# Substitutions in a minibinder against UPF0235 protein F2789_15115

The target is UPF0235 protein F2789_15115 from Actinomycetes bacterium.

Target sequence: MTVDLITAVDGGVLLAVYVQPGAKRNAAVGLHDGALKLAVAAPPREGAANEAVVRLVAELFGVARRQVELVSGGLSRHKRIAVSSISVADAQGVLAAFFPPK

Starting binder: DDYERRMRKAARALRDDDEGRYEIVAAYEDLLIVRNVNKPDDWRPVRLTKSGTLFFMQAGPDPEDAREALLRYLENLERRQ

The two are predicted to dock like this:
Amino acid sequence: MTVDLITAVDGGVLLAVYVQPGAKRNAAVGLHDGALKLAVAAPPREGAANEAVVRLVAELFGVARRQVELVSGGLSRHKRIAVSSISVADAQGVLAAFFPPK
Amino acid sequence: DDYERRMRKAARALRDDDEGRYEIVAAYEDLLIVRNVNKPDDWRPVRLTKSGTLFFMQAGPDPEDAREALLRYLENLERRQ
Repeated sequence: MTVDLITAVDGGVLLAVYVQPGAKRNAAVGLHDGALKLAVAAPPREGAANEAVVRLVAELFGVARRQVELVSGGLSRHKRIAVSSISVADAQGVLAAFFPPK
Repeated sequence: DDYERRMRKAARALRDDDEGRYEIVAAYEDLLIVRNVNKPDDWRPVRLTKSGTLFFMQAGPDPEDAREALLRYLENLERRQ
């Protein structure tokens, strides 16, 4: 399986995300098979988990909610999330704390 | 006090986290250094957001490395503004 955590796209970056549903709280907790692992505490209603993921990513990157968009995986734990108006280098800097130490 | 309430909620969440049971060792505003109570070589920087979300960063054996990782994360957030 080839998973790129961060991919350059037109106008921003695309993130590989793994979502752990049913959590007691929203959290970013590290990597899962190369994807950013997010725990979400979403109510059992349509789109709530996807909304929680978008908000969590916006908080993580310090960007406006409108800059964050679910691109794929709406019904899957494996999601692709676009963050507009940031570079790959900026995204790597933000996520460096989640990379394993050397 | 909103800060105190957030810190109490964070401490409670850290004792019952899926990644382990953590204690807060140091705190400055919303920046935390936590240690796994069952794994003394497991130190993690954690950011507590105003919404109450916890951003757990990579675990490591040295608390000073955890502090440095947290500061670099915040620098990168501020640089984009």

All structures here are predicted, and every statement about binding rests on interface scores computed from them, not on measurement.

## Trial 1: Gln58→Leu/Ala69→Ile

Gln58→Leu/Ala69→Ile is predicted to bind more weakly than the starting design. The substitutions add hydrophobic surface to a binder loop and helix 2, but neither design docks convincingly, so contacts cannot explain the drop.

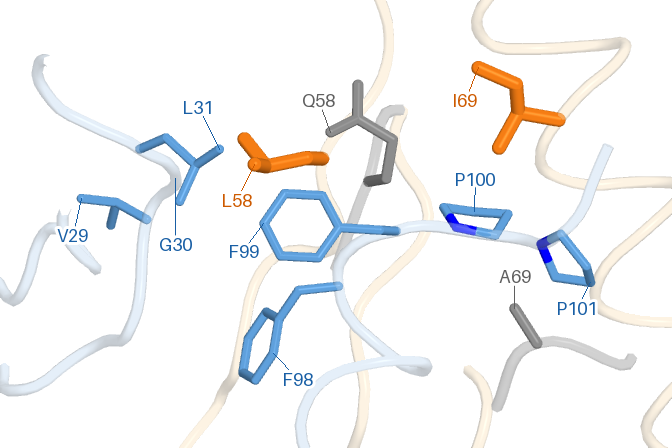
Gln58→Leu/Ala69→Ile near target Val29 and Phe98 to Pro101, with old side chains gray, new ones orange and target residues blue. Throughout, dashed lines are the polar contacts of just the one model drawn; the text follows the consensus of the predictions, so the two can differ.

## Trial 2: Leu54→Tyr/Ala69→Gln

Leu54→Tyr/Ala69→Gln scores about level with the start. With an aromatic ring on binder strand 4 and an amide on helix 2, the binding mode remains undefined.

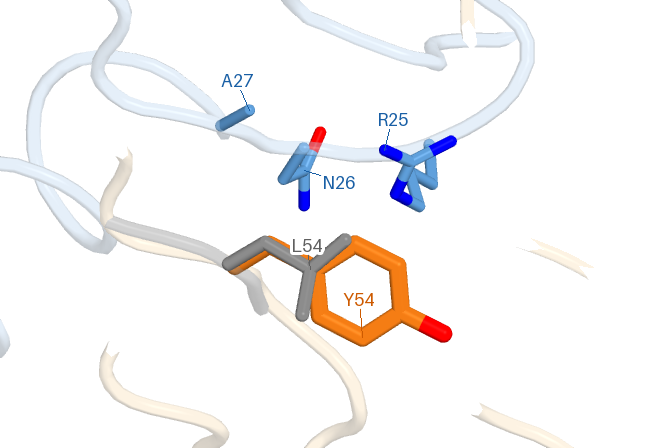
Leu54→Tyr with target Arg25, Asn26 and Ala27.

## Trial 3: Asp18→Glu/Arg80→His

Asp18→Glu/Arg80→His is inferior to the start by the score. It lengthens an acid on binder helix 1 and largely removes a positive charge from helix 2, again leaving no reliable complex to interpret.

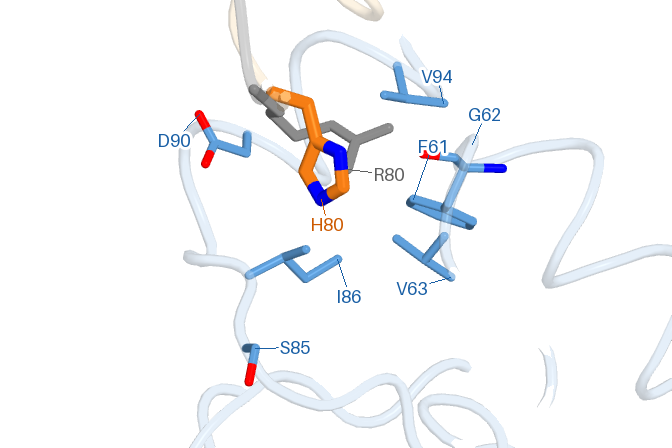
Arg80→His with target Phe61, Ile86 and Asp90.

## Trial 4: Trp43→Tyr/Leu77→Arg

With Trp43→Tyr/Leu77→Arg, predicted binding is weaker. Binder strand 3 takes a smaller ring and helix 2 gains a charge, but the placement is still too uncertain to suggest a cause. The starting design stays the best so far.

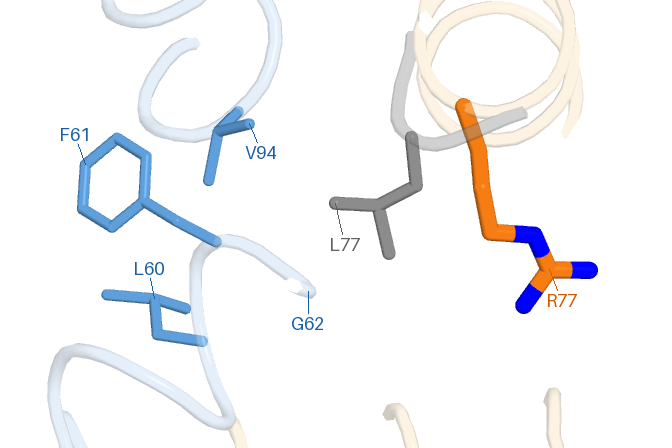
Leu77→Arg with target Leu60, Phe61 and Val94.

## Trial 5: Asp17→Val

Asp17→Val is predicted to bind far more tightly and becomes the best design so far. The binder now docks in a well-defined way, with Val17 on helix 1 resting against target Arg25 and Ala27. Valine probably suits the alanine methyl and the aliphatic stem of the arginine better than a carboxylate, which is costly to strip of water.

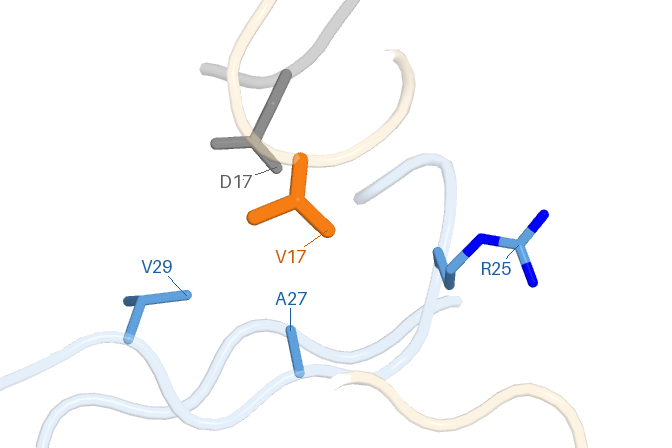
Asp17→Val with target Arg25, Ala27 and Val29.

## Trial 6: Thr53→Asp/Phe56→Arg

Thr53→Asp/Phe56→Arg is far inferior by the score to the best design so far, and the defined docking is lost. Both positions lie on binder strand 4. Thr53 touched target Asn26 and Leu56 and hydrogen-bonded to Glu59, while Phe56 paired its backbone with target Ala28 and covered Val29. Either new charge could be disruptive, and this trial cannot separate them.

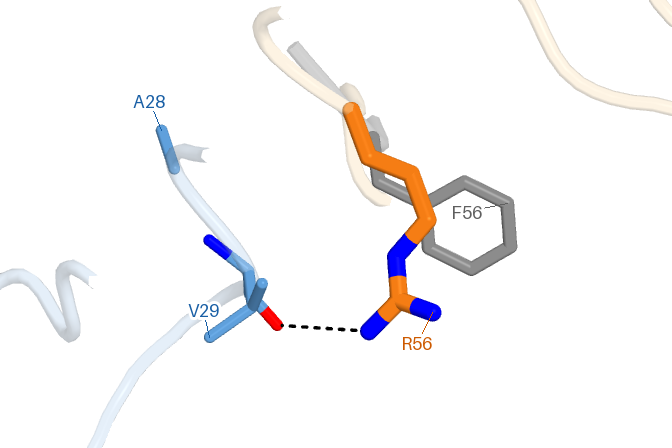
Phe56→Arg with target Ala28 and Val29.

## Trial 7: Arg6→Ala

Arg6→Ala leaves predicted binding essentially unchanged and is not kept. Neither side chain at this helix 1 position makes a lasting target contact. Binder Tyr73 loses its contact with target Ala97 at little apparent cost.

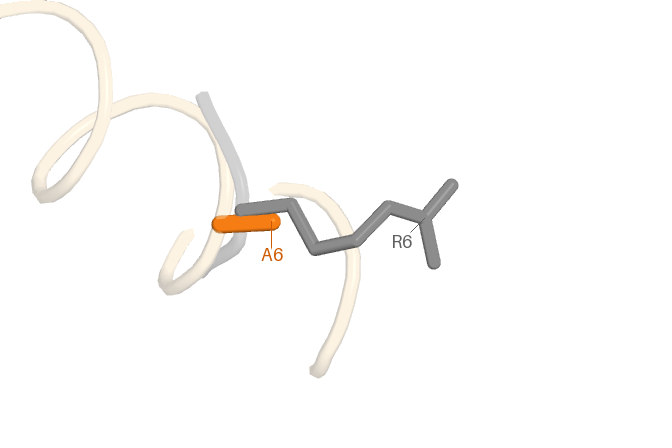
Arg6→Ala, with no target residue close enough to draw.

## Trial 8: Ser51→Arg/Leu77→Ser

Ser51→Arg/Leu77→Ser is predicted to bind much more weakly. Binder Ser51, in a loop, hydrogen-bonded to target Glu59, whereas the arginine merely lies against it despite the opposite charge. On helix 2, serine gives up Leu77's packing on target Phe61. Either loss may matter, and a new hydrogen bond from binder Arg44 to the target Val29 backbone does not rescue the design.

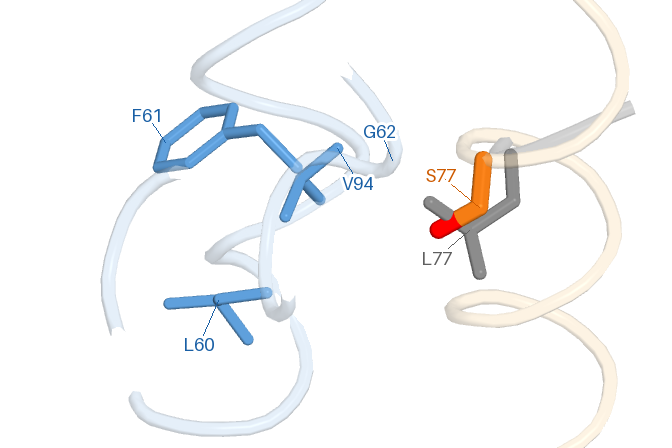
Leu77→Ser with target Leu60, Phe61 and Val94.

## Trial 9: Asp16→Asn/Leu54→Ala

By the score, Asp16→Asn/Leu54→Ala is far inferior, and it no longer docks reliably. Binder Asp16 packed against target Lys24 and Arg25 and formed a salt bridge with the latter, which neutral asparagine cannot do. Binder Leu54 made backbone hydrogen bonds with target Asn26 and Ala28. Alanine could keep those but favors strands less, so either substitution might be responsible.

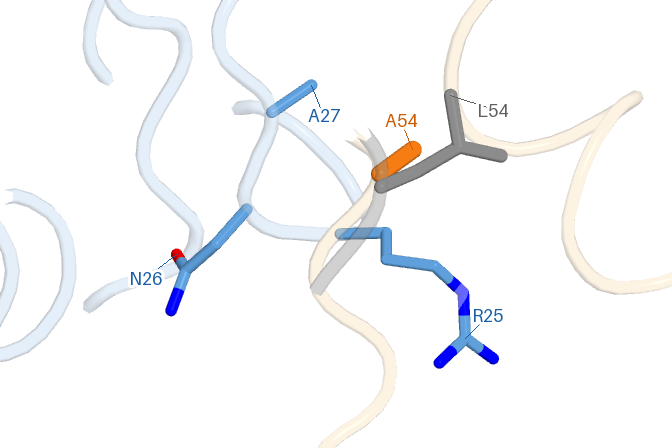
Leu54→Ala with target Arg25, Asn26 and Ala27.

## Trial 10: Phe55→Lys/Gly60→Asp

Predicted binding is far weaker for Phe55→Lys/Gly60→Asp, whose placement becomes uncertain. Binder Phe55 lay against target Ala28, Glu59 and Leu60, a largely nonpolar patch that would suit lysine poorly. Binder Gly60 only grazed target Pro101, but its loop may need glycine's flexibility.

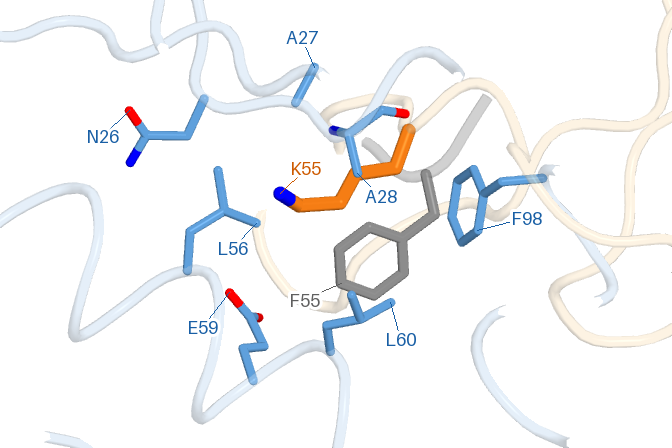
Phe55→Lys, laid onto the earlier design's pose, with target Ala28, Glu59 and Leu60.

## Trial 11: Ala13→Leu

Ala13→Leu is predicted to bind far more weakly. Both side chains on binder helix 1 touch target Arg25, but with leucine present, binder Val17 loses that arginine and binder Leu54 picks it up. The extra bulk plausibly disturbs a close fit around Arg25.

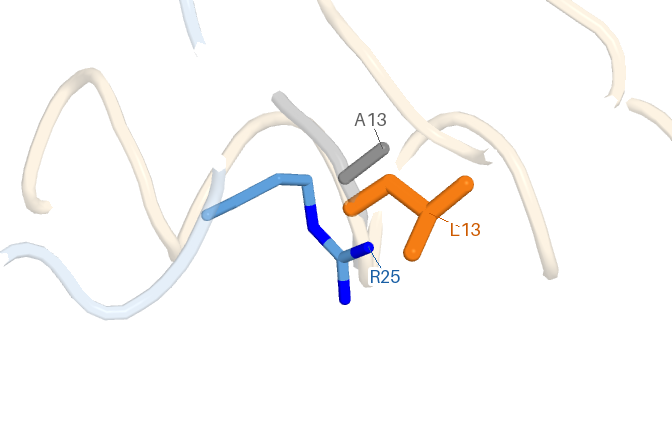
Ala13→Leu with target Arg25.

## Trial 12: Thr53→Asp

Thr53→Asp alone makes little difference to the score and is not adopted. The aspartate still packs on target Leu56 and trades the Asn26 contact and Glu59 hydrogen bond for a salt bridge with target Arg55. Binder Thr49 and Ser51 also lose their hydrogen bonds to target Glu59, while binder Arg47 gains a salt bridge to it. The exchanges appear to cancel, which points to Phe56→Arg as the main liability in trial 6.

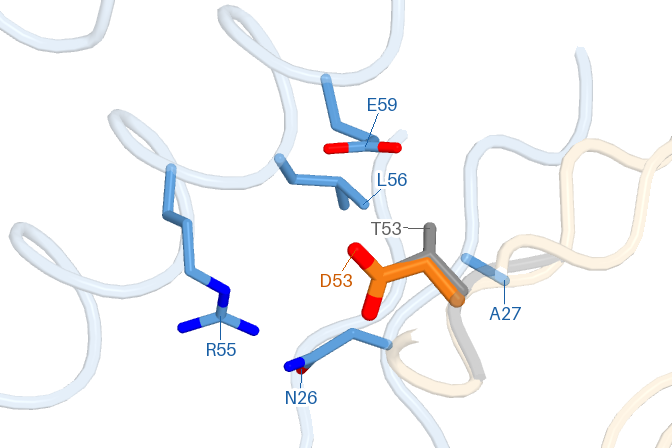
Thr53→Asp with target Arg55, Leu56 and Glu59.

## Trial 13: Asp16→Glu/Gln58→Asn

Asp16→Glu/Gln58→Asn is predicted to bind about as well as the Val17 design, which remains the best so far. Binder Glu16 preserves the salt bridge with target Arg25. Binder Asn58 keeps the backbone pairing with target Ala97 and adds hydrogen bonds to the Phe98 and Phe99 backbone, while its packing shifts from Phe98 and Phe99 to Phe99 and Pro101, for no net gain.

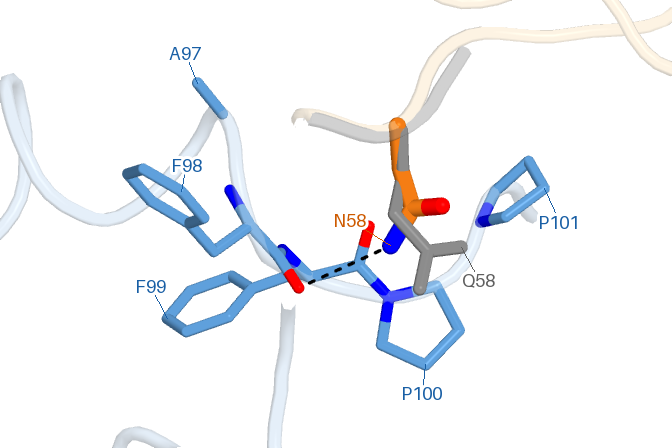
Gln58→Asn with target Ala97 to Pro101.

## Trial 14: Thr53→Asp/Met57→Phe

Thr53→Asp/Met57→Phe is superior by the score and becomes the best design so far. Binder Asp53 again pairs with target Arg55. In the loop after strand 4, Phe57 keeps methionine's contacts with target Ala97 and Phe98 and also reaches target Leu60. Since Thr53→Asp was neutral alone, the ring's fuller coverage of this hydrophobic patch probably supplies the gain, though the two may cooperate.

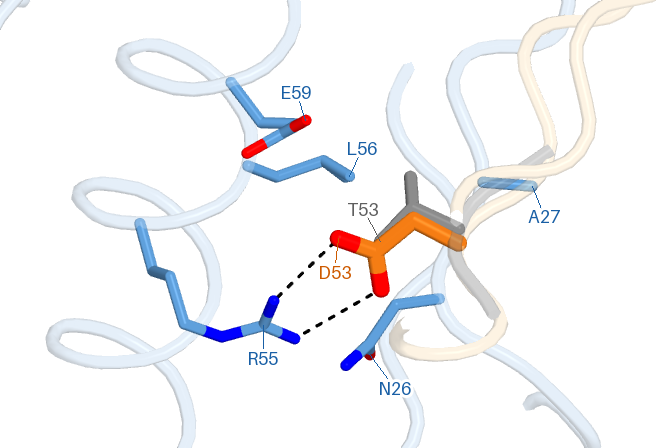
Thr53→Asp with target Arg55, Leu56 and Glu59.

## Trial 15: Gln58→Leu

On this new background, Gln58→Leu is predicted to bind more weakly. Like glutamine, the binder's leucine pairs its backbone with target Ala97 and lies against Phe98, Phe99 and Pro100. The contacts do not explain the decline, but hydrophobicity alone seems insufficient here.

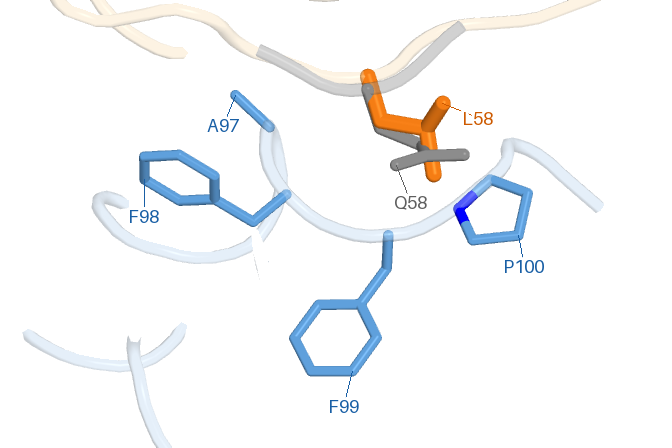
Gln58→Leu with target Ala97 to Pro100.

## Trial 16: Val17→Ala

Val17→Ala is inferior by the score. The shorter side chain loses valine's contact with target Ala27, which binder Phe56 now touches, and binder Asp16 and Arg80 slip off target Lys24 and Ile86, respectively. Together with trial 5, this suggests that valine contributes useful packing beyond removing a charge.

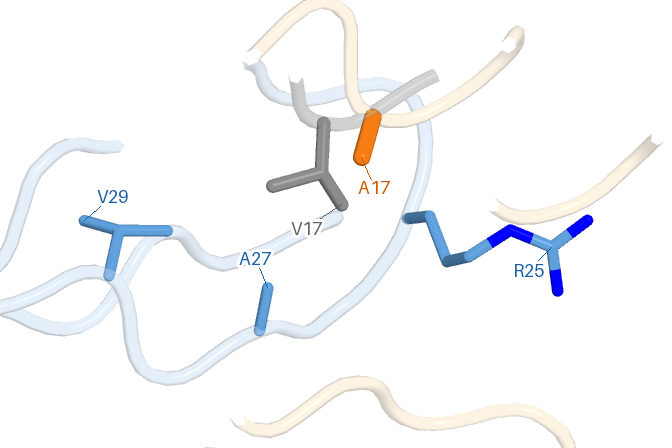
Val17→Ala with target Arg25, Ala27 and Val29.

## Trial 17: Phe55→Trp/Phe57→Pro

Phe55→Trp/Phe57→Pro is predicted to bind much more weakly and has no dependable docking. Binder Phe55 sat on target Leu56, Glu59 and Leu60, and binder Phe57 on target Leu60, Ala97 and Phe98. Tryptophan may be too large, or proline may fail by removing a ring and constraining the backbone.

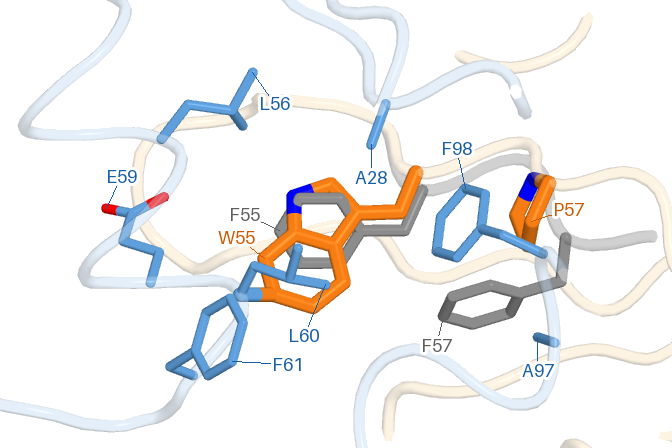
Phe55→Trp/Phe57→Pro with target Leu56, Glu59, Leu60, Ala97 and Phe98.

## Trial 18: Lys39→Asn/Gln58→Phe

Lys39→Asn/Gln58→Phe is predicted to bind more tightly and is carried forward. Binder loop position 39 has no persistent target contact with either residue. Phe58 retains the backbone pairing with target Ala97 and the packing on Phe98, Phe99 and Pro100. Binder Val17 regains target Arg25 and Thr49 regains its hydrogen bond to target Glu59, while Phe55 loses target Leu56. A flat ring may fit the target's phenylalanines and proline better than leucine does, but neither substitution is tested alone.

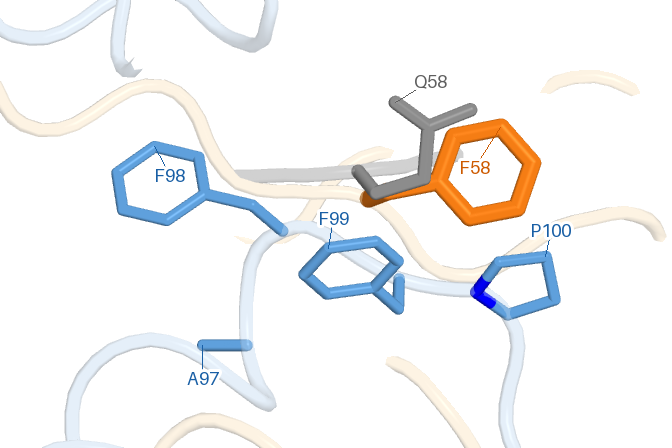
Gln58→Phe with target Ala97 to Pro100.

## The resulting design

The best design overall carries Asp17→Val/Lys39→Asn/Thr53→Asp/Met57→Phe/Gln58→Phe. It has a confidently modelled interface and is predicted to bind far more tightly than the start.

Final binder: DDYERRMRKAARALRDVDEGRYEIVAAYEDLLIVRNVNNPDDWRPVRLTKSGDLFFFFAGPDPEDAREALLRYLENLERRQ

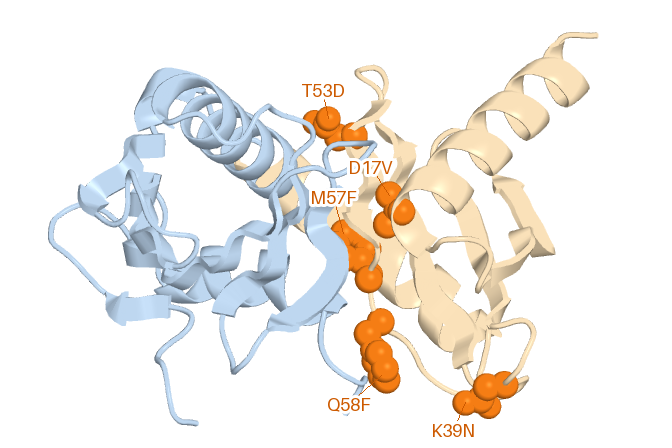
The final complex, with the target pale blue, the binder pale orange and the side chains that differ from the start as orange spheres.

## What this target wants

The predictions favor a binder strand that pairs with the target backbone at Asn26 and Ala28, here through binder Leu54 and Phe56. Phenylalanines at binder positions 55 to 58 cover target Val29, Leu60 and Ala97 to Pro100. Around target Arg25, the favored binder residues are a small Ala13, an acid at 16 and a branched, nonpolar Val17.

Binder position 53 accepts threonine or aspartate, the latter pairing with target Arg55 despite sitting near Glu59, which takes a hydrogen bond from binder Thr49. On helix 2, binder Tyr73 and Arg80 hydrogen-bond to the backbone of target Leu60 and Phe61, respectively.

The predictions argue against leucine at binder positions 13 or 58, and against aspartate or alanine at 17. With less certainty, since the evidence comes from paired substitutions, they also disfavor positive charges at 55 or 56, tryptophan at 55, proline at 57, and losing the acid at 16 or the leucines at 54 and 77.